Minibinder edits against a Paenibacillus DUF3221 domain-containing protein

Target sequence: MNKKIFKRGTAMHYQKVMLCILISMFIVAGCSNKDKKEEYPVYEGTVVYKTDQSDMYKLFVLQNISEEDLKKGNLEYFVKLAQDQPEASFYLVEKETYESIEVGQKVKITSGLDQLESFPPIRFVKRIEKIN

Starting binder sequence: QLPSRIVPLFRQKDDGTFEYVGKRTVDDPVRYPGEPEEPETVEATLKDGSKVTMPARRIPGADGKTYVRLVEPPEDEEVRRRFQ

Backbone model:
Amino acid sequence: MNKKIFKRGTAMHYQKVMLCILISMFIVAGCSNKDKKEEYPVYEGTVVYKTDQSDMYKLFVLQNISEEDLKKGNLEYFVKLAQDQPEASFYLVEKETYESIEVGQKVKITSGLDQLESFPPIRFVKRIEKIN
Amino acid sequence: QLPSRIVPLFRQKDDGTFEYVGKRTVDDPVRYPGEPEEPETVEATLKDGSKVTMPARRIPGADGKTYVRLVEPPEDEEVRRRFQ
């Protein structure tokens, strides 16, 4: 729906993106009869990093990570791993979801089709499930 | 799980040039406000030390580094191999 909202500036504008998302109120509901027929991508992976910047709650998900690398990695290392994992991504989630999911949790995410173009990209969540 | 396009990814080095580091999915192209309408021409250093000039777009990295992606995947398999 409000893709112009997501085109505000550079990578350092995540705060503004979250604000625009909150204002849009119905990204899923507002404009899309097309959403009824479209198949949304589903990604499975492990949450390796969590970050909260001005009420933007993001989970960083990788598809392949060893337990050893998960324990000793940092953001820079996980971004390096993402270079070889084309599906690696951050996901914007609600605060309650963010607080309920810990680093190391495996998740199944039904994603929206749009993304904020950064590396890793930032995707929007239609549904997220904890899995093991 | 249905990536629409996979493109080469480059990272900016300290000398301002770009080196191949991997690849990423580009699903729906979304342009940031104020982003140039035309792609930027960048010089990238291949693994063999040779240099190529290509149209690319800058994207910010979560690690604070600058990345670029090609506007489109290289058509020529020989050219793609030179990024490895």

All structures and binding outcomes described here were predicted by computation, and none came from an assay.

1. Asp27→Lys + Asp63→Ser. In the starting binder, the first parent sequence, Asp27 on strand 2 hydrogen-bonded to target Gln115, and loop residue Asp63 lay against target Val79. The mutant was predicted to bind more weakly than the parent. It could not be placed reliably on the target, leaving the cause unclear.

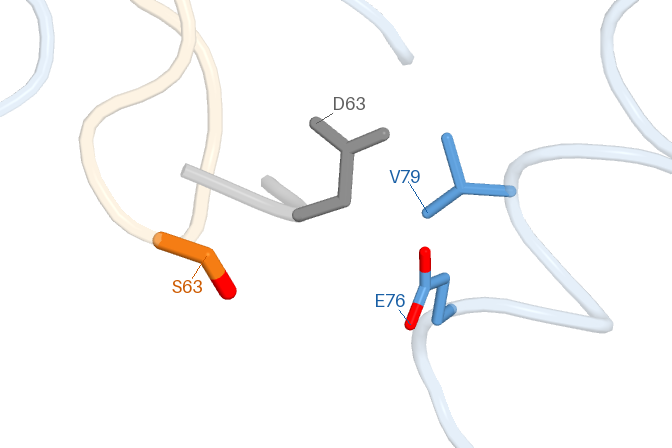
Asp63→Ser near target Glu76 and Val79, overlaid on the parent's pose, with the old side chain gray, the new one orange and target residues blue. Here and below, any dashes link polar atoms that lie close in one sampled model; some don't hold up in repeat predictions, and the text doesn't count them.

2. Asp27→Leu + Pro29→Asn. Asp27 bonded to target Gln115, while loop residue Pro29 had no lasting contact. With these edits, the modelled binder gripped the target better and became the parent sequence. Neither new residue held a steady contact, but the pose shifted and binder Thr25 gained a hydrogen bond to target Glu87. The benefit may have been indirect.

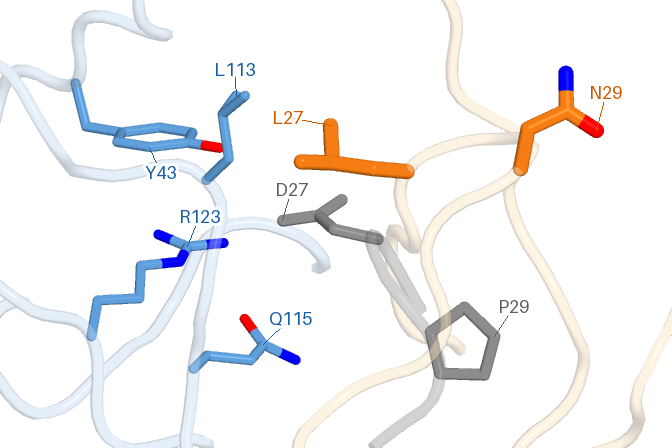
Asp27→Leu + Pro29→Asn, with target Tyr43, Leu113 and Gln115.

3. Arg11→Tyr + Arg24→Trp. Arg11 on strand 1 grazed target Gln83, and Arg24 on strand 2 rested on target Pro121. Predicted engagement of the target waned. Tyr11 made no stable contact and Trp24 still met Pro121, but strand 2 lost its backbone hydrogen bonds to target Gln83 and Pro86. The bulky indole may have displaced the strand.

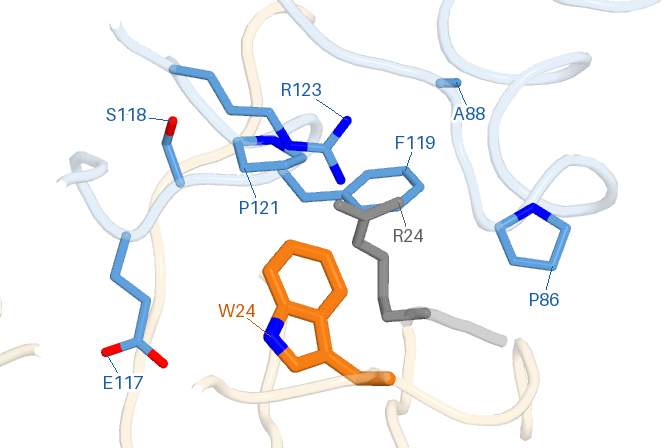
Arg24→Trp among target Pro86, Glu117, Phe119 and Pro121.

4. Thr25→Arg. Thr25 on strand 2 bonded backbone to backbone with target Pro86 and hydrogen-bonded to target Glu87. Against the parent, this mutant was predicted to bind far more tightly, and the edit was carried forward. Arg25 kept the backbone bond and formed a salt bridge with Glu87, while binder Leu27 reached target Gln115. Pairing a long, positive side chain with the carboxylate probably drove the gain.

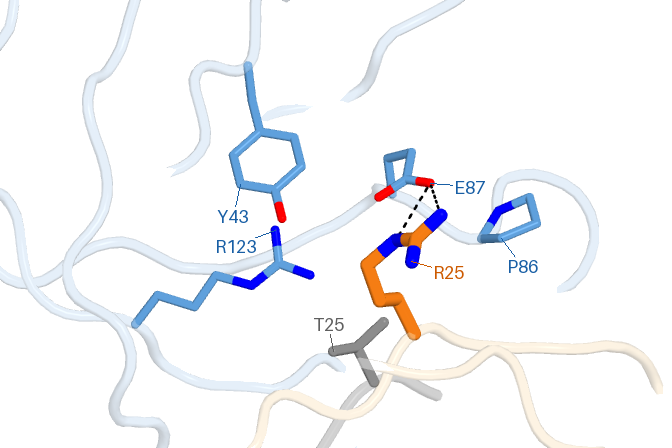
Thr25→Arg beside target Pro86 and Glu87, with the old binder laid onto the new pose.

5. Leu9→Phe + Lys65→Gln. Leu9 on strand 1 touched target Phe119, and Lys65 on strand 5 formed a salt bridge with target Glu76. The edited binder's predicted grip was much worse. No dependable pose emerged, so crowding by the ring and loss of the charge pair both remained possible causes.

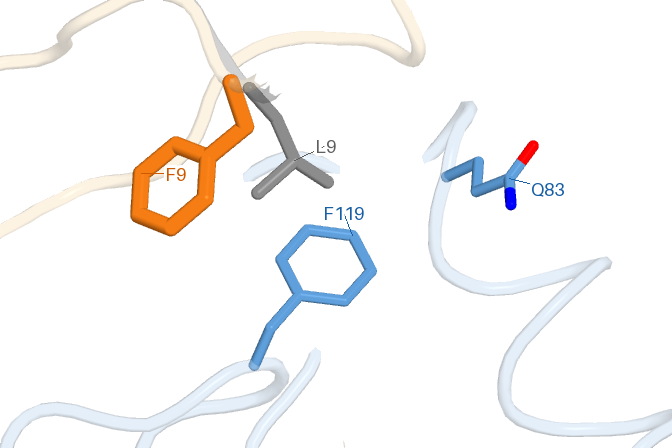
Leu9→Phe near target Gln83 and Phe119.

6. Lys23→Glu. Lys23 on strand 2 shared a backbone hydrogen bond with target Gln83. Computed engagement fell sharply. That bond survived, but the pose shifted, separating binder Arg24 from target Phe119 and bringing binder Glu35 close to target Glu117. The charge reversal probably suited this acid-rich surface poorly.

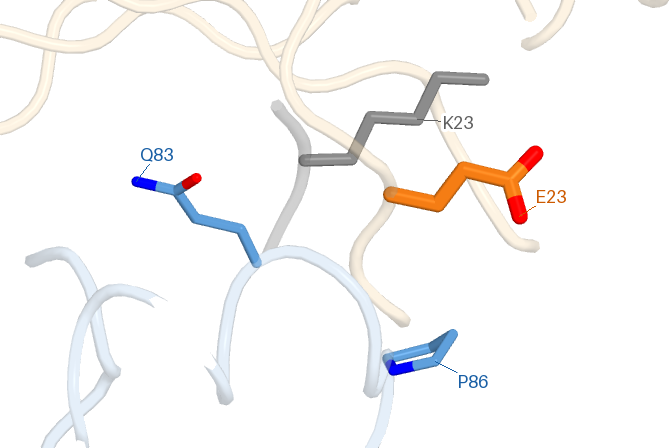
Lys23→Glu near target Gln83 and Pro86.

7. Gln1→Glu + Arg25→His. The N-terminal Gln1 hydrogen-bonded to target Glu39, and Arg25 paired with target Glu87. The mutant was predicted to bind far more weakly than the parent. Glu1 lost its contact, perhaps through repulsion. His25 kept the backbone bond and reached target Tyr43, but this shorter, mostly neutral residue made no salt bridge, a likely cost.

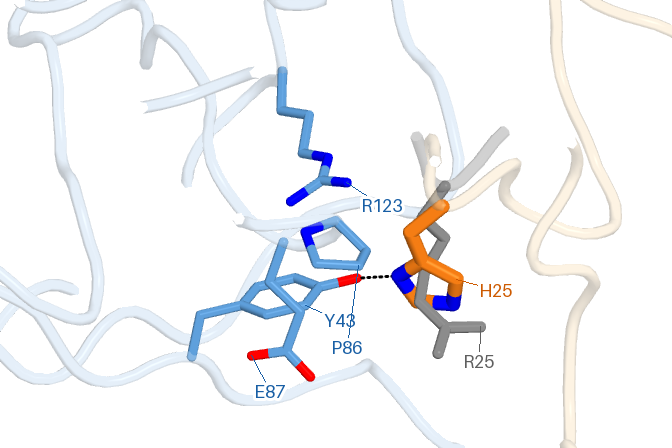
Arg25→His with target Tyr43, Pro86 and Glu87.

8. Pro60→Leu. Pro60 on strand 4 sat against target Ser118 and made a backbone hydrogen bond to target Phe119. With leucine there, the modelled binder held the target less well. The bond remained, but the Ser118 contact went, and binder Leu27 left target Gln115 as the pose moved. Proline's compact, rigid ring probably fitted this target loop better.

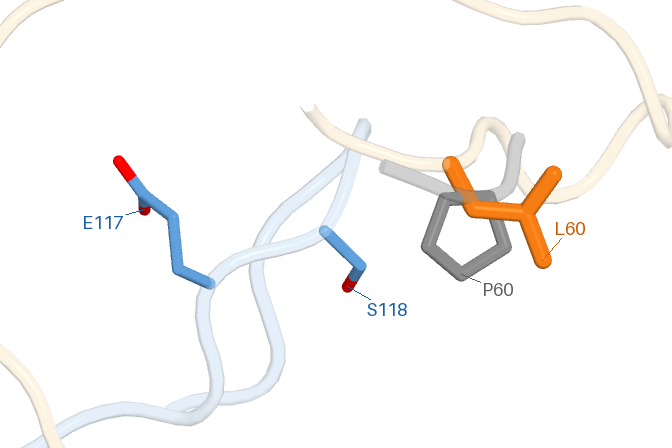
Pro60→Leu beside target Glu117 and Ser118.

9. Lys23→Arg + Pro36→Asn. Lys23 bonded through its backbone to target Gln83, and loop residue Pro36 had no regular target contact. Predicted engagement intensified, and the mutant became the parent sequence. Arg23 kept the bond and the charge, while Asn36 stayed off the target. In the shifted pose, binder Leu2 met target Glu39 and Tyr40, and binder Arg24 met target Pro121. These contacts may have helped, though neither edit could be credited alone.

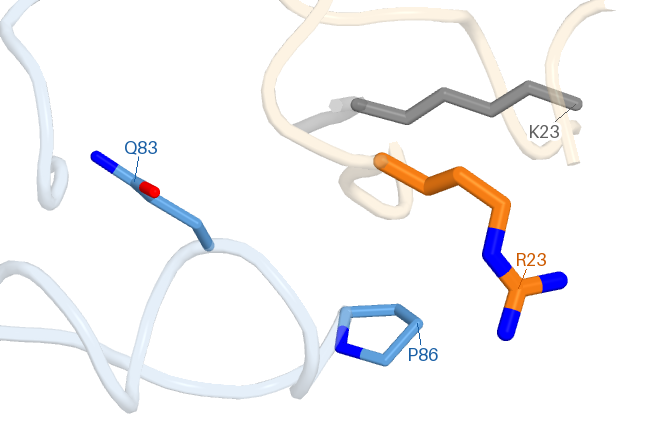
Lys23→Arg near target Gln83 and Pro86.

10. Arg25→Val + Tyr32→Val. Arg25 bonded to target Pro86 and Glu87, and loop residue Tyr32 lay across target Gln115 and Glu117. Predicted binding was far weaker than the parent's. Val25 touched Pro86 without the backbone bond or salt bridge, and Val32 only brushed Glu117. Both side chains were probably too short to replace what was lost.

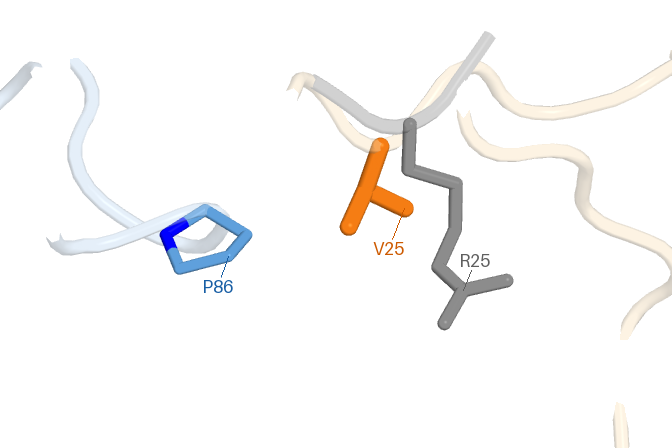
Arg25→Val at target Pro86, with the old binder laid onto the new pose.

11. Leu2→Ala + Asp63→Ala. Leu2, in the N-terminal loop, nestled against target Glu39, Tyr40 and Pro41, and Asp63 touched target Val79. With both trimmed, the computed grip was much worse. The binding arrangement was too uncertain to interpret, though alanine would offer less surface at either site.

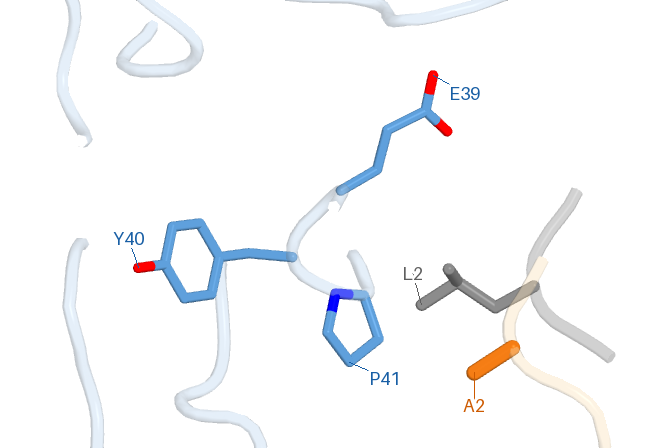
Leu2→Ala near target Glu39, Tyr40 and Pro41.

12. Arg23→Gln + Arg24→His. On strand 2, Arg23 made the backbone bond to target Gln83 and Arg24 leaned on target Pro121. Modelled engagement dropped steeply. Both replacements only skimmed the target, and the backbone bonds to target Gln83 and Pro86 disappeared. Removing positive charge may have loosened the strand.

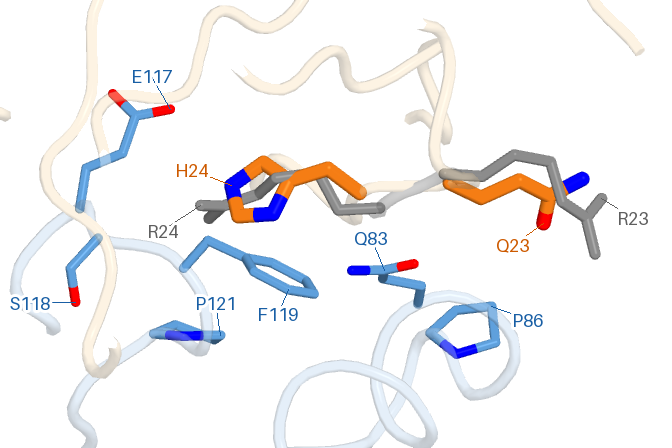
Arg23→Gln + Arg24→His near target Gln83, Pro86 and Pro121, with the old binder laid onto the new pose.

13. Asn29→Leu. Loop residue Asn29 rested against target Leu113. This mutant was expected to bind more weakly than the parent. Despite being hydrophobic, Leu29 found no steady partner, and binder Arg31 lost its backbone bond to Leu113 and its contact with target Asp114. Asparagine may have supported a loop shape that leucine did not.

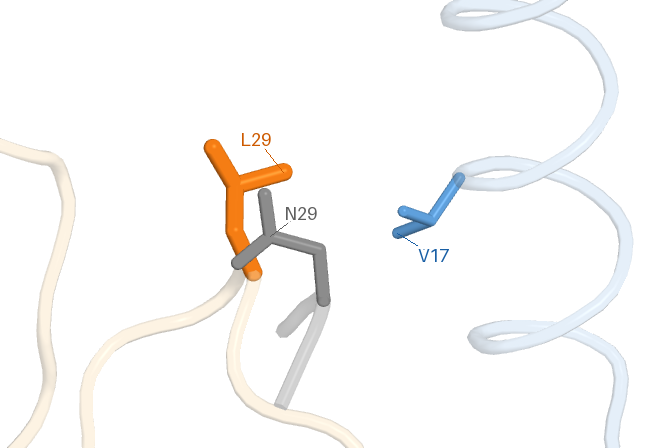
Asn29→Leu with target Val17, the old binder laid onto the new pose.

14. Leu9→Phe + Leu27→Gln. Leu9 contacted target Gln83 and Phe119, and Leu27 contacted target Pro41. With these edits, the binder was predicted to grip far less well. Phe9 kept only Phe119, and Gln27 traded Pro41 for a hydrogen bond to target Tyr43. Phe9 had also featured in the much weaker prediction for mutant 5, suggesting a poor fit, but it was never tried alone.

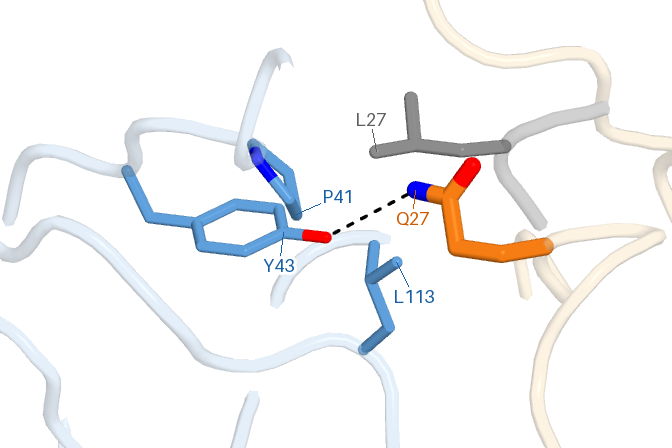
Leu27→Gln with target Pro41, Tyr43 and Leu113.

15. Leu27→Pro + Tyr32→Arg. Leu27 lay on target Pro41, and Tyr32 covered target Gln115 and Glu117. Predicted engagement waned greatly. Pro27 left Pro41 and made only glancing contact with Gln115, while Arg32 kept just Glu117. Proline may have distorted strand 2, and arginine lacked tyrosine's broad ring.

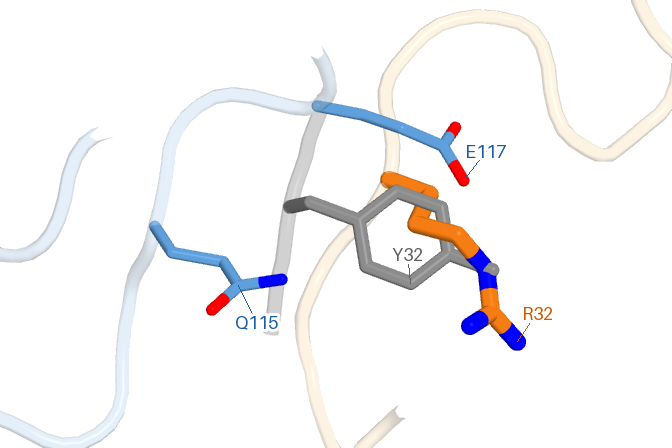
Tyr32→Arg beside target Gln115 and Glu117.

16. Val21→Gln + Tyr32→His. Val21 on strand 2 touched target Gln83, and Tyr32 touched target Gln115 and Glu117. Relative to the parent, computed binding was much weaker. His32 kept both partners and Gln21 added a hydrogen bond to Gln83, but strand 2 lost its backbone bonds to target Gln83 and Pro86. The side-chain bond apparently could not make up for them.

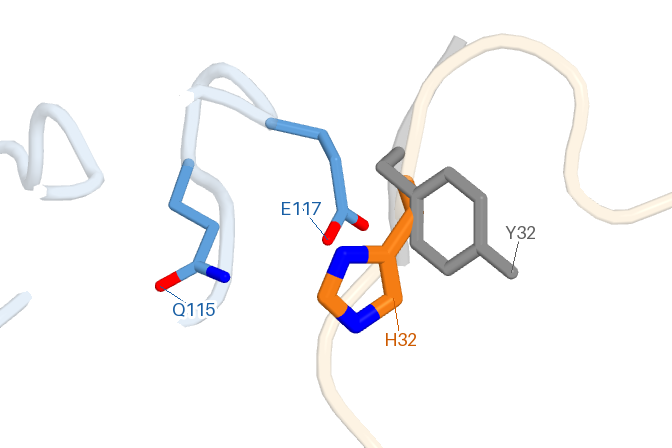
Tyr32→His by target Gln115 and Glu117, with the old binder laid onto the new pose.

17. Leu2→Ile + Arg25→His. Leu2 sat against target Glu39, Tyr40 and Pro41, and Arg25 bonded to target Pro86 and Glu87. The modelled grip was far worse. Ile2 preserved leucine's contacts, whereas His25 touched both partners without the backbone bond or salt bridge, making it the likelier cause.

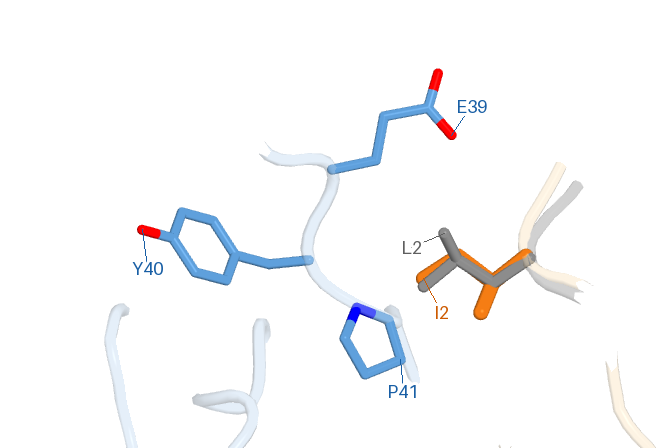
Leu2→Ile against target Glu39, Tyr40 and Pro41.

18. Arg25→Thr + Tyr32→Arg. Arg25 paired with target Glu87, and Tyr32 lay along target Gln115 and Glu117. Engagement was predicted to decline steeply. Thr25, the starting residue, merely touched target Pro86. Salt bridges formed from Arg32 to Glu117 and from binder Arg31 to target Asp114, but seemingly did not compensate, in line with the value of Arg25 in mutant 4.

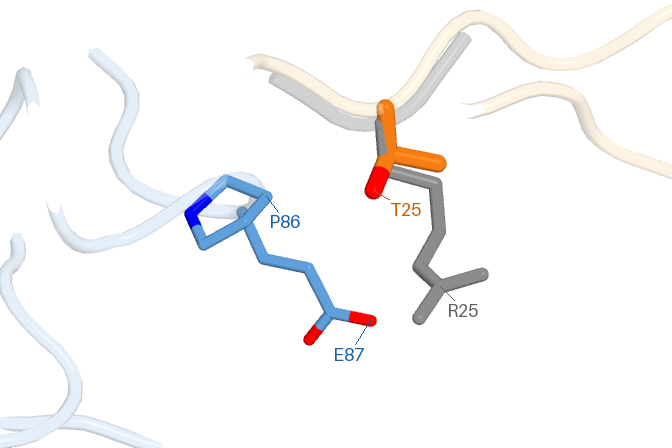
Arg25→Thr beside target Pro86 and Glu87.

19. Leu2→Lys + Arg25→Lys. Leu2 contacted target Glu39, Tyr40 and Pro41, and Arg25 bonded to target Pro86 and Glu87. The mutant's predicted binding was far weaker than the parent's. Lys2 had no lasting contact, and Lys25 hardly reached Pro86 and made no salt bridge. Charge alone may not replace arginine's guanidinium group, though losing Leu2 could also explain the drop.

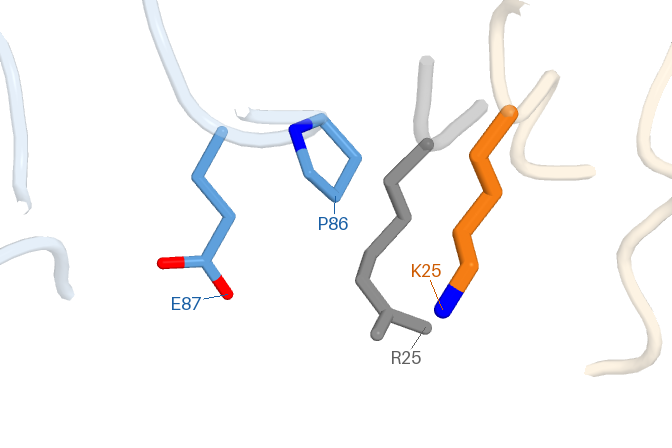
Arg25→Lys near target Pro86 and Glu87.

The best design was mutant 9, carrying Lys23→Arg + Thr25→Arg + Asp27→Leu + Pro29→Asn + Pro36→Asn. It was predicted to bind far better than the starting binder, with a confidently modelled interface.

Final binder sequence: QLPSRIVPLFRQKDDGTFEYVGRRRVLDNVRYPGENEEPETVEATLKDGSKVTMPARRIPGADGKTYVRLVEPPEDEEVRRRFQ

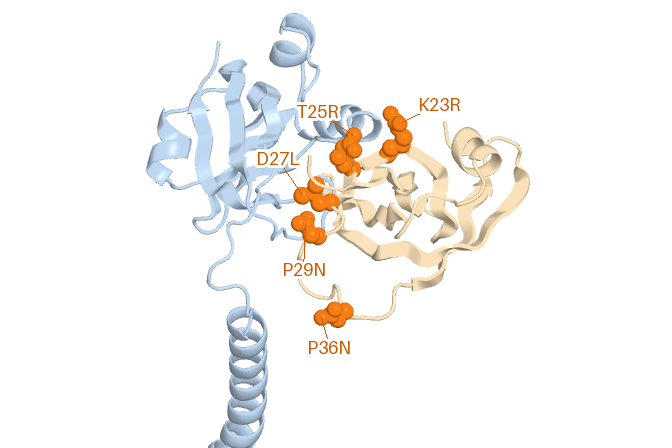
The final complex, with the target pale blue, the binder pale orange and side chains that differ from the start as orange spheres.

The predictions favored a binder whose strand 2 made backbone bonds to target Gln83 and Pro86, with a positive residue at position 23 and arginine at 25 to pair with target Glu87. At target Phe119, they favored a compact Pro60, which bonded through its backbone, as did binder Ala62. Binder Leu9, Ile59 and Tyr67 surrounded that ring, and binder Arg69 paired with target Glu117. Asn29 was preferred in the loop running along target Leu113 to Glu117. Evidence from paired edits also pointed to keeping Arg24, Tyr32 and aliphatic side chains at binder positions 2 and 27, beside target Pro41.

The clearest things to avoid were glutamate at binder position 23, leucine at 29 or 60, and replacing Arg25. New side-chain bonds did not rescue predicted binding when strand 2 lost its backbone pairing.